A minibinder against a polyketide cyclase

The target is a polyketide cyclase from Actinomycetota.

Target sequence: MARYTATIRTPWSPEKAFSYMSDLRNFEEWDPGVSSSKLVEGDEPGSDAAYDVKVSGTELRYETREFDPPRRTVVEARTALLRSYDIIEVTAAPGGTEVLYDATLELNGPLRIADPILGLFFKRIGDKAAGGMQNILEGERIE

Starting binder: SMEGLSNEEKRRRLEAIRRKLKLAIRLLRKDQRRRTRRIKRIKAHPGKDADFKIRQNKSMINFAADFIVKLKDLIPDTEYQLSQL

Backbone model:
Amino acid sequence: MARYTATIRTPWSPEKAFSYMSDLRNFEEWDPGVSSSKLVEGDEPGSDAAYDVKVSGTELRYETREFDPPRRTVVEARTALLRSYDIIEVTAAPGGTEVLYDATLELNGPLRIADPILGLFFKRIGDKAAGGMQNILEGERIE
Amino acid sequence: SMEGLSNEEKRRRLEAIRRKLKLAIRLLRKDQRRRTRRIKRIKAHPGKDADFKIRQNKSMINFAADFIVKLKDLIPDTEYQLSQL
Repeated sequence: MARYTATIRTPWSPEKAFSYMSDLRNFEEWDPGVSSSKLVEGDEPGSDAAYDVKVSGTELRYETREFDPPRRTVVEARTALLRSYDIIEVTAAPGGTEVLYDATLELNGPLRIADPILGLFFKRIGDKAAGGMQNILEGERIE
Repeated sequence: SMEGLSNEEKRRRLEAIRRKLKLAIRLLRKDQRRRTRRIKRIKAHPGKDADFKIRQNKSMINFAADFIVKLKDLIPDTEYQLSQL
């Protein structure tokens, strides 16, 4: 299992930050690894929303598992080979908002022998995503 | 870390790693074959989201191929370490 976490401090309101980050159609605007993200189930972000995302050379369907505006959303993609599980969590703070990005990538069963390789790759991808979050949210990484 | 382990413990760990590497490669190849068959079925009887499903399956076949290369590169190193015990 590889896990990446980052917390970005932004001057945006919690509602604005959550509304932007929880809409995975915006994913390609801030994550350089994402070349396409399209809403394919539901009419808008919400508990029934799903997105077809082209990321790092793979195409995955992310389904919403939790949607608790303006605080928290969870999306998940599953295949026979891997599980991707991403949490966006938003917390009010003095003068703005803290946005937590908490991403997990799990290889299934025996493939976990490659967890060390996965960890280095995932850190590189995560650092780029956190940088994109800083830029788009007009913020600074604090964690 | 293998530091401080007896040769017997090193052997057990290296043999387990080798088995897991070979199993992982086998499972990746099996997944590629399943996806190849799935692409053929989708092309013969397109349904909802056929284009996306074909692209997704092709991308996962490519992911598995790249991953197999990386796993295969670890096997000679593991076998060399076993030979030194």

Structures and outcomes alike are computed, not measured, with changes in binding reflecting how a prediction model scores each interface.

1. Q: What does glutamate in place of the binder's Phe52 do? A: The modelled interface deteriorates, so the starting binder remains the working design. Phe52, in the binder's second helix, lies against the target's Asp52, Glu59, Leu60 and Arg61. The variant cannot be placed reliably, but trading a broad ring for a negative charge near acidic residues is plausibly a poor exchange.

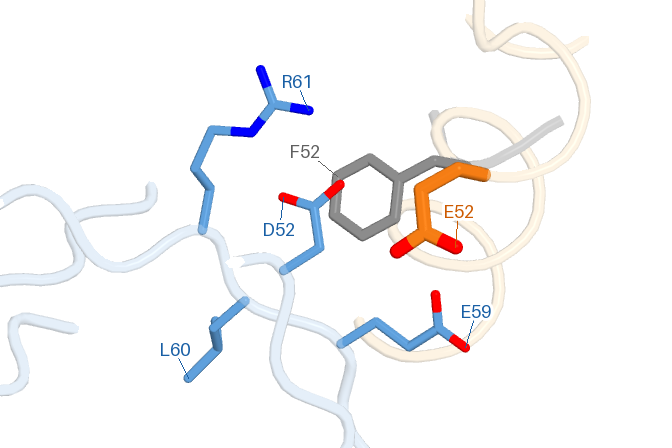
Glutamate (orange) in place of Phe52 (gray), overlaid on the earlier pose, with the target's Asp52, Glu59, Leu60 and Arg61 (blue). Only one of the repeated predictions is pictured each time, with dashes for its possible hydrogen bonds; the description keeps to bonds found in a majority of the models.

2. Q: How does valine fare in place of Arg55, a turn further along? A: Predicted binding is reduced, and arginine stays. Arg55 rests against the target's Glu59 and forms a salt bridge with it. Valine has neither that reach nor that charge and suits helices less well, though the variant's uncertain placement leaves the cause open.

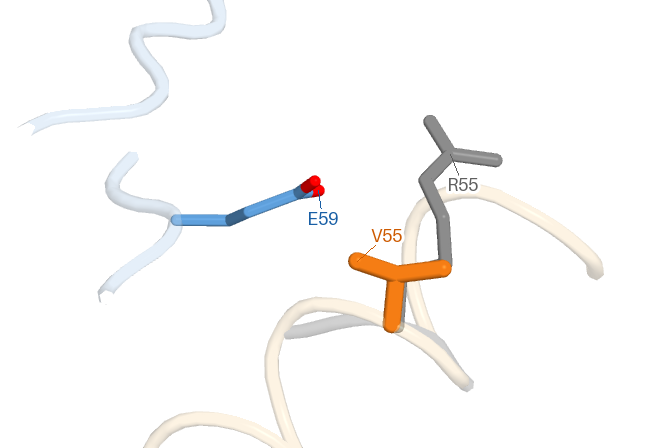
Valine in place of Arg55, overlaid on the earlier pose beside the target's Glu59.

3. Q: What about leucine in place of Met60, also in the second helix? A: The modelled interface improves greatly, and the swap enters the working design. Methionine touches the target's Thr79, Leu81 and Leu82, while leucine keeps Thr79 and Leu81. Elsewhere, the binder's Phe63 reaches the target's Leu107, and the binder's Leu28 leaves Leu81. The contacts alone hardly explain the gain; perhaps the less flexible leucine fits this greasy patch better.

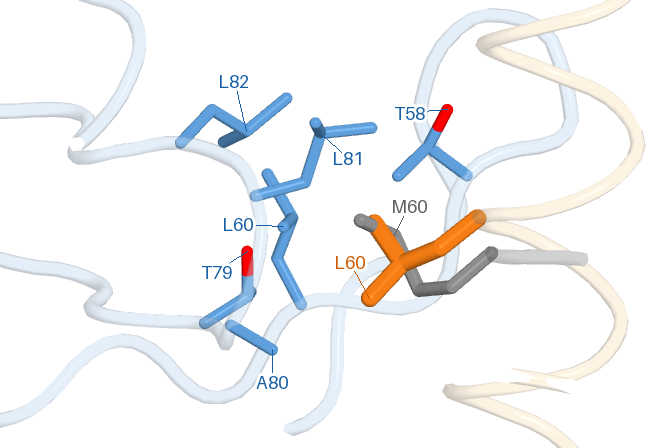
Leucine in place of Met60, with target residues including Thr79, Leu81 and Leu82.

4. Q: What comes of phenylalanine in place of Arg35, together with tyrosine in place of Asp49? A: Predicted binding is essentially unchanged, and neither is kept. In the first helix, phenylalanine retains arginine's contact with the target's Ala80 and adds Leu81. In the binder's loop, tyrosine trades a salt bridge with the target's Arg61 for packing against it and a hydrogen bond to Glu41. The binder's Phe52 also meets the target's Leu60, all with no net benefit.

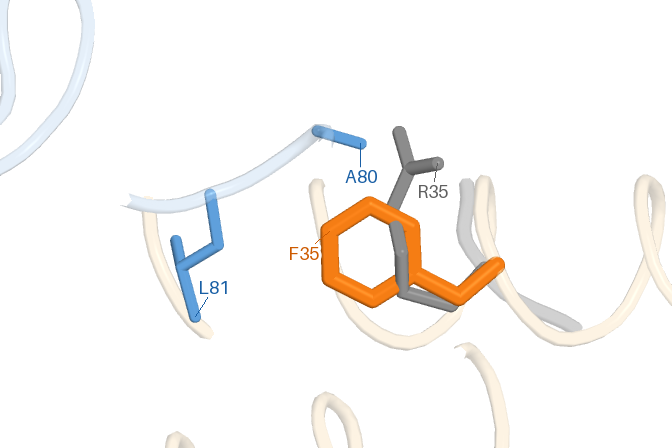
Phenylalanine in place of Arg35, beside the target's Ala80 and Leu81.

5. Q: What happens with tyrosine in place of Arg55? A: The variant is far inferior by the score and is set aside. In this working design, Arg55 leans on the target's Glu59 without a salt bridge, so a lost charge pair cannot explain both swaps tried here. The model finds no dependable arrangement with tyrosine, leaving the reason unclear.

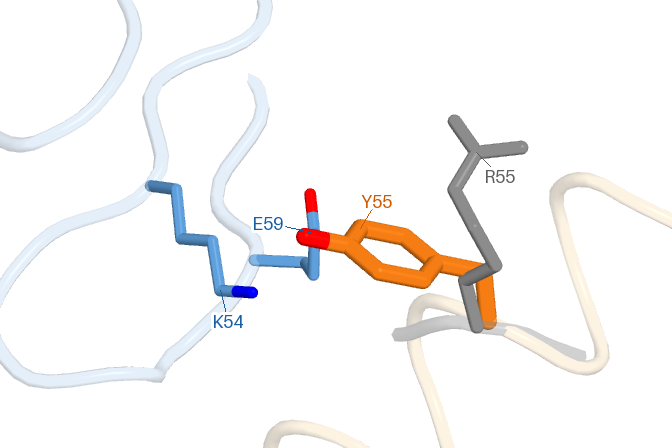
Tyrosine in place of Arg55, overlaid on the earlier pose near the target's Lys54 and Glu59.

6. Q: How does the design respond to leucine in place of Ser59? A: Predicted binding is sharply reduced, so serine stays. From the second helix, Ser59 nestles against the target's Thr58 and Glu59 and hydrogen bonds to the Glu59 backbone. The variant's position is uncertain, but leucine's side chain cannot make that bond and may be too bulky beside the strand.

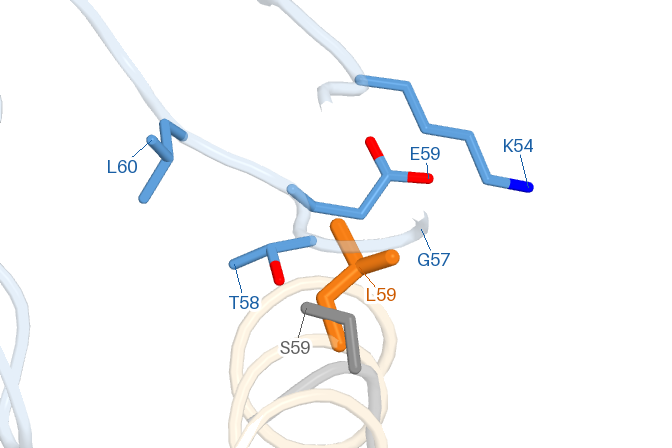
Leucine in place of Ser59, overlaid on the earlier pose by the target's Gly57, Thr58 and Glu59.

7. Q: And valine in place of Phe63? A: The swap is computed to be strongly unfavorable and is dropped. Phe63 extends from the second helix to the target's Leu81, Leu82 and Leu107. No trustworthy pose emerges with valine, which is also hydrophobic but probably too short to span these leucines.

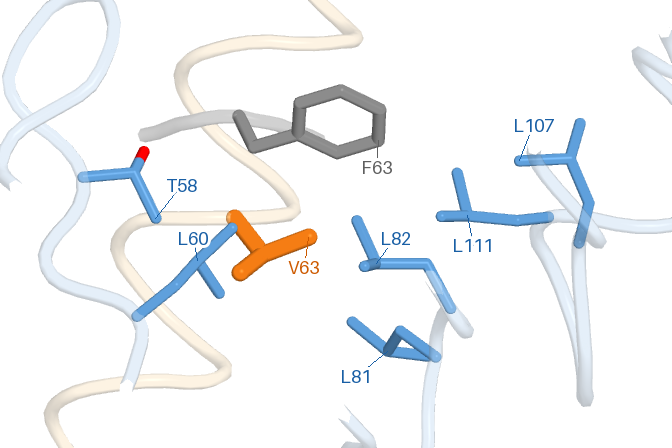
Valine in place of Phe63, with target residues including Leu81, Leu82 and Leu107.

8. Q: What follows from glutamine in place of the binder's Leu60, plus valine in place of Lys70? A: The modelled interface deteriorates badly, and both are discarded. Beforehand, these second-helix residues meet separate parts of the target: Leu60 touches Thr79 and Leu81, and Lys70 touches Phe121. A polar amide may suit the Leu81 patch poorly, but the variant has no reliable placement and the swaps cannot be judged separately.

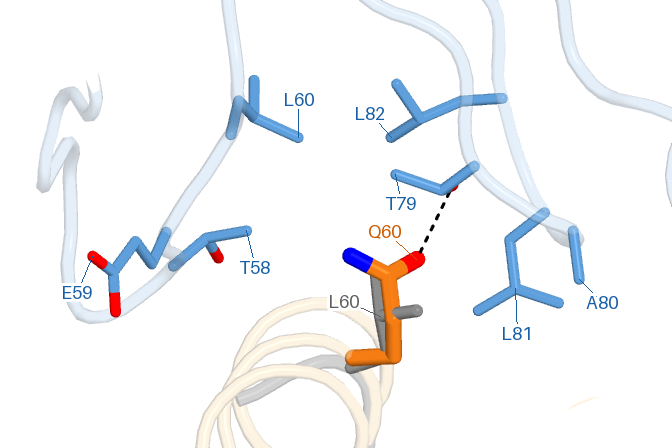
Glutamine in place of the binder's Leu60, near the target's Thr79, Leu81 and Leu82.

9. Q: What does leucine in place of Arg35 do? A: Predicted binding is improved, and leucine is carried forward. The contact shifts from the target's Ala80 to Leu81, plausibly a good partner for an aliphatic side chain. Meanwhile, the binder's Phe67 gains the target's Phe121 and the binder's Phe63 loses Leu81, so some benefit may come from a wider adjustment.

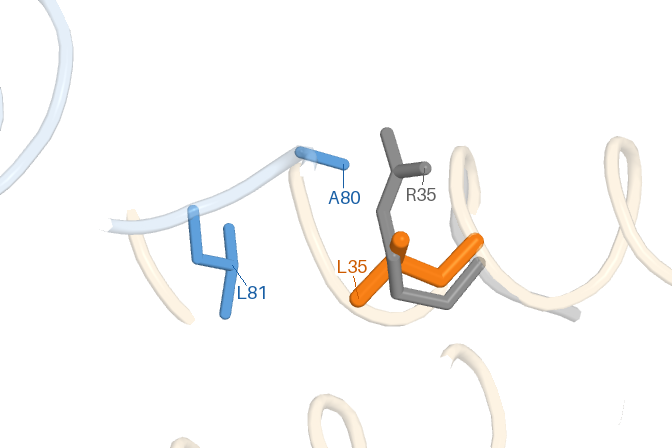
Leucine in place of Arg35, beside the target's Ala80 and Leu81.

10. Q: How do lysine in place of Phe52 and arginine in place of Lys70 fare together? A: The pair is far inferior by the score, and the working design stands. There, Phe52 lies on the target's Asp52 and Arg61, and Lys70 on the target's Phe121. Losing the ring is the more drastic chemical change, but this paired trial, with no credible pose, cannot assign blame.

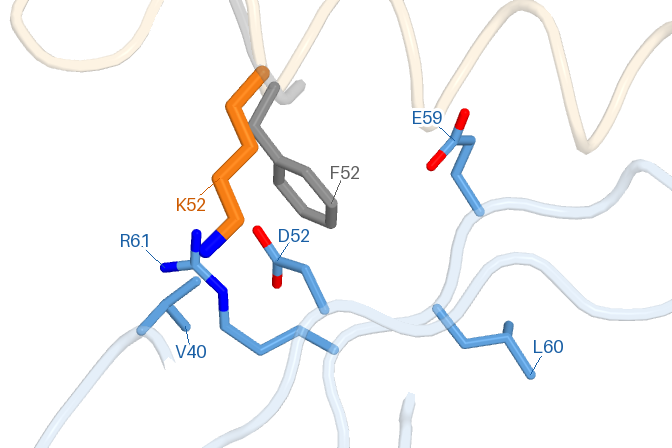
Lysine in place of Phe52, overlaid on the earlier pose near the target's Asp52 and Arg61.

11. Q: What about methionine in place of Leu28, in the first helix? A: The modelled interface holds about level, and leucine stays. Methionine keeps the contact with the target's Leu111 and also reaches Leu107, while the target's Leu81 exchanges the binder's Leu35 for Phe63. Either hydrophobic side chain seems adequate here.

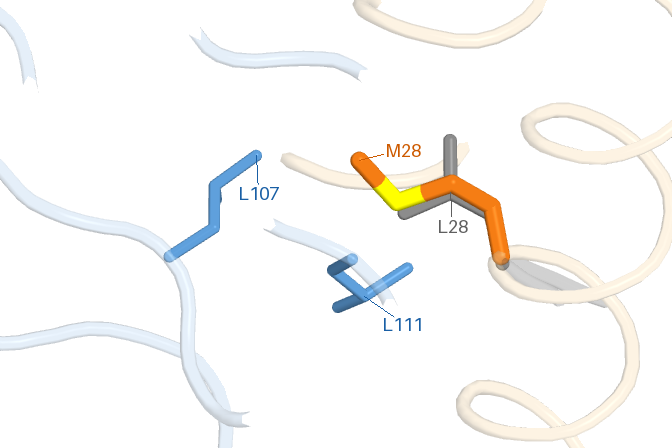
Methionine in place of Leu28, with the target's Leu107 and Leu111.

12. Q: What happens with phenylalanine in place of Ile17 and isoleucine in place of Ala24? A: The variant is superior by the score, and both first-helix swaps join the working design. Ile17 has no consistent partner, whereas phenylalanine reaches the target's Ile117. Isoleucine keeps alanine's contact with the target's Ile113 and adds Ala114. The binder's Arg38 gains the target's Ala80, while the binder's Leu35 and Leu74 lose Leu81 and Ile117, respectively. Fuller coverage of the target's hydrophobic helix probably helps, though neither swap can be credited alone.

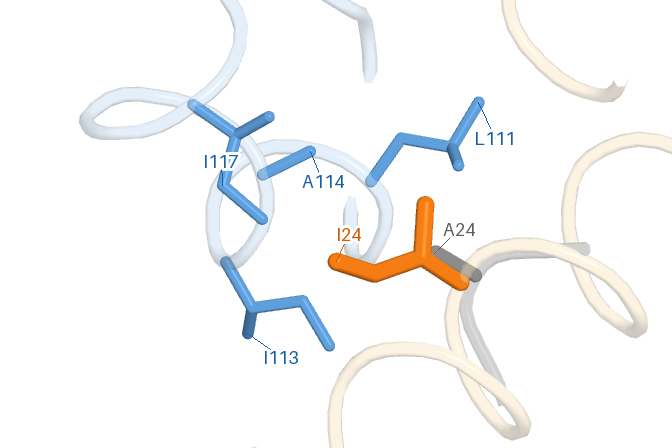
Isoleucine in place of Ala24, with the target's Leu111, Ile113, Ala114 and Ile117.

13. Q: What is the effect of tryptophan in place of Asp49? A: Predicted binding stays about the same, so aspartate remains. The loop's salt bridge with the target's Arg61 gives way to a ring resting against that arginine. Either the interactions are of similar worth or this position contributes little.

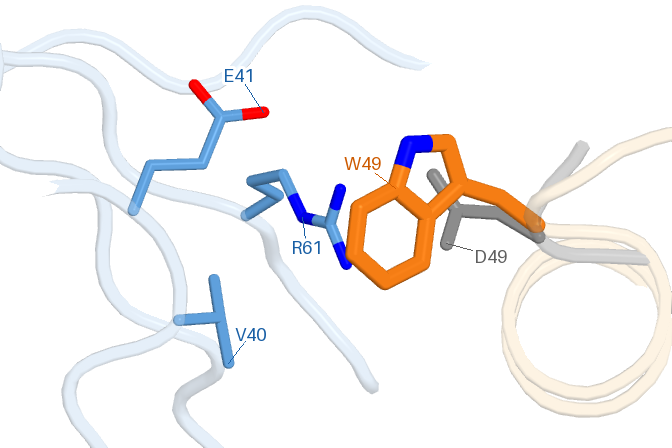
Tryptophan in place of Asp49, near the target's Val40, Glu41 and Arg61.

14. Q: What about serine in place of Asp31, with lysine in place of Arg34? A: The pair is computed to be roughly neutral and is not adopted. Asp31 sits against the target's Leu81, whereas serine only grazes Leu81 and Leu111. Arg34 hydrogen bonds to the backbone of the target's Ala80, while lysine finds no lasting partner. These first-helix contacts appear dispensable.

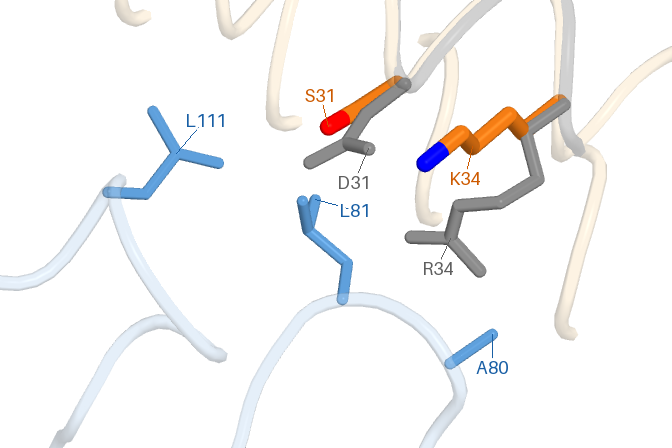
Serine and lysine in place of Asp31 and Arg34, with the target's Ala80, Leu81 and Leu111.

15. Q: How does tyrosine in place of Ile24 fare alongside tryptophan in place of Asp49? A: The modelled interface deteriorates, and neither is retained. Tyrosine keeps the target's Ile113 and Ala114, adding Ile117 and a hydrogen bond to the Ile113 backbone, but the binder's Phe67 loses Ala114. Tryptophan again replaces the salt bridge to the target's Arg61 with packing. Since that swap alone is neutral, tyrosine is the likelier cause, perhaps through crowding.

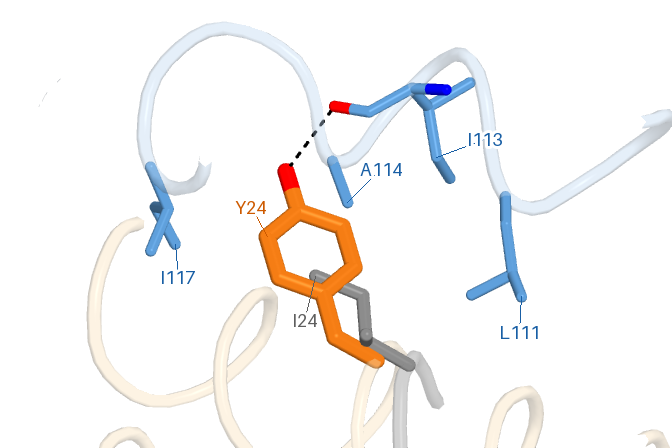
Tyrosine in place of Ile24, with the target's Leu111, Ile113, Ala114 and Ile117.

16. Q: What comes of histidine in place of Ser59 and leucine in place of Lys70? A: Predicted binding is greatly reduced, and both are dropped. Histidine touches the target's Gly57, Thr58 and Glu59 but lacks serine's backbone hydrogen bond, and Glu59 now packs against the binder's Phe52 instead of Gln56. Leucine preserves the contact with the target's Phe121. This points toward histidine, although the trial does not isolate it.

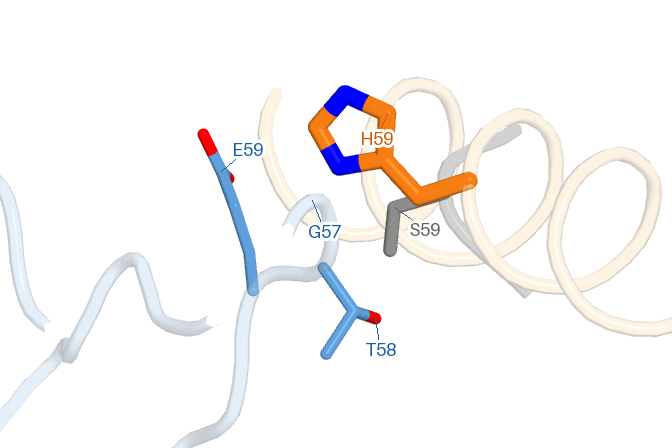
Histidine in place of Ser59, beside the target's Gly57, Thr58 and Glu59.

17. Q: What does lysine in place of Phe52 do by itself? A: It is computed to be highly unfavorable, so phenylalanine stays. Where the ring lay on the target's Asp52 and Arg61, lysine forms a salt bridge with the former but brings positive charge close to the latter. The binder also loses Asp49's salt bridge to Arg61, Gln56's hydrogen bond to the Glu59 backbone and Arg38's contact with Ala80. With glutamate also unfavorable in trial 1, this patch of mixed charge seems to prefer a neutral ring.

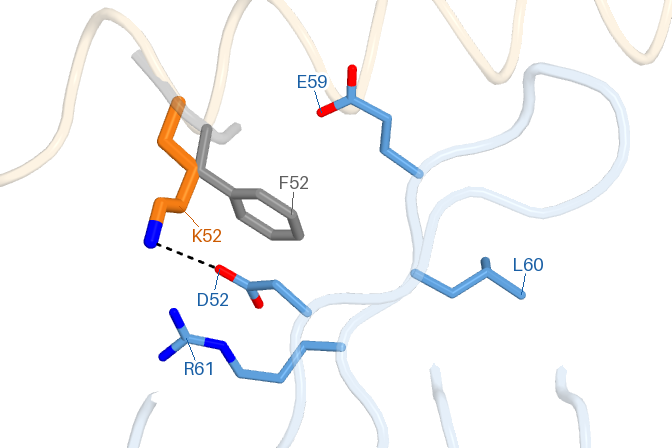
Lysine in place of Phe52, with the target's Asp52, Glu59, Leu60 and Arg61.

18. Q: And lysine in place of Ser59? A: The variant is inferior by the score and is not kept. Lysine touches the target's Gly57 and Thr58 and forms a salt bridge with Glu59, but the backbone hydrogen bond disappears. The binder's Phe63 and Phe67 also lose the target's Leu107. Every replacement tried here is larger than serine, suggesting that a close, hydrogen-bonded approach matters more than charge pairing.

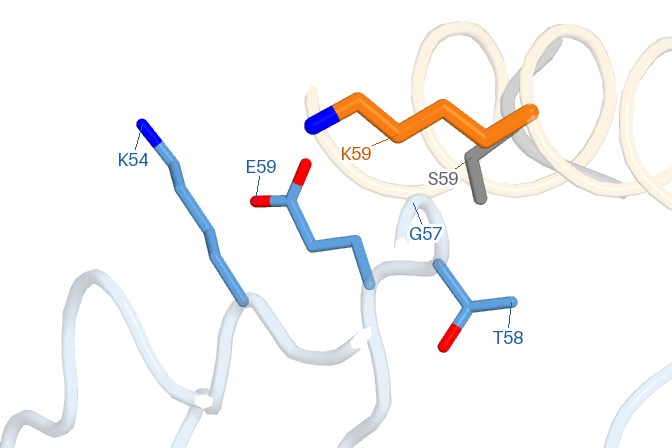
Lysine in place of Ser59, with the target's Lys54, Gly57, Thr58 and Glu59.

19. Q: What happens with serine in place of the binder's Leu60? A: The modelled interface deteriorates, and leucine remains. Leucine here covers the target's Thr79, Leu81 and Leu82, while serine reaches only Leu81. The binder's Arg34 and Arg38 leave the target's Ala80, and the binder's Leu35 settles on Ala80 and Leu81. The binder's Leu27 also loses the target's Leu111, and the binder's Arg55 nears the target's like-charged Arg61. A small polar side chain probably leaves the hydrophobic patch underfilled.

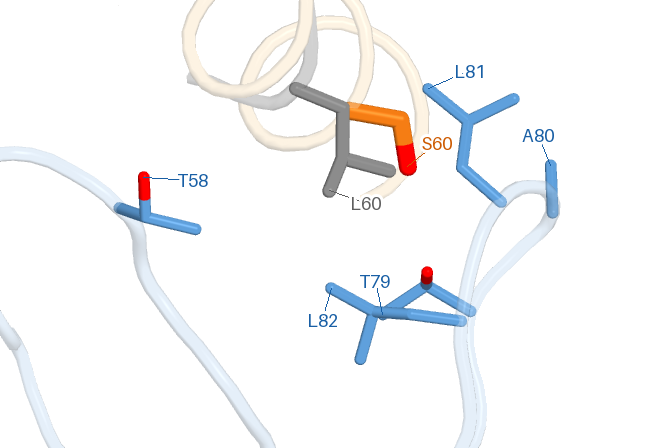
Serine in place of the binder's Leu60, near the target's Thr79, Ala80, Leu81 and Leu82.

The best design overall comes from trial 12. It carries phenylalanine in place of Ile17, isoleucine in place of Ala24, and leucine in place of both Arg35 and Met60. Its interface is confidently modelled and far superior to the start by the score.

Final binder: SMEGLSNEEKRRRLEAFRRKLKLIIRLLRKDQRRLTRRIKRIKAHPGKDADFKIRQNKSLINFAADFIVKLKDLIPDTEYQLSQL

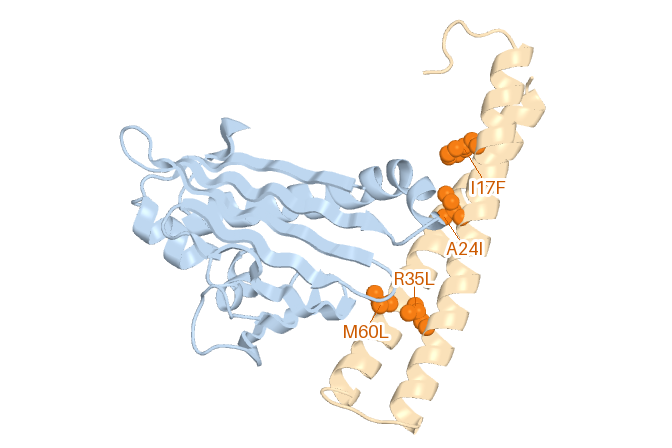
The final complex, with the target pale blue, the binder pale orange and side chains that differ from the start as orange spheres.

Against this target, the predictions favor well-fitted hydrophobic side chains, especially on the binder's second helix. Leucine at binder position 60 is preferred to methionine or serine against the target's Thr79, Leu81 and Leu82, and phenylalanine at 63 is much preferred to valine. The binder's Phe67, never varied, spans the neighboring surface from the target's Leu107 to Phe121. On the first helix, the model favors leucine at 35 and the pairing of Phe17 with Ile24 over the target's Ile113, Ala114 and Ile117.

Along the target's strands, the predictions favor a neutral aromatic ring at binder position 52 and a small serine at 59 that can bond to the backbone. Arginine is preferred to valine or tyrosine at 55, although it has no steady contact in the final model. Binder positions 28, 31, 34 and 49 look tolerant, and position 70 is never tested alone. The changes to avoid, by these predictions, are charge at 52, bulk at 59, polarity at 60, a short side chain at 63 and probably tyrosine at 24, even when the swap offers a new salt bridge or hydrogen bond.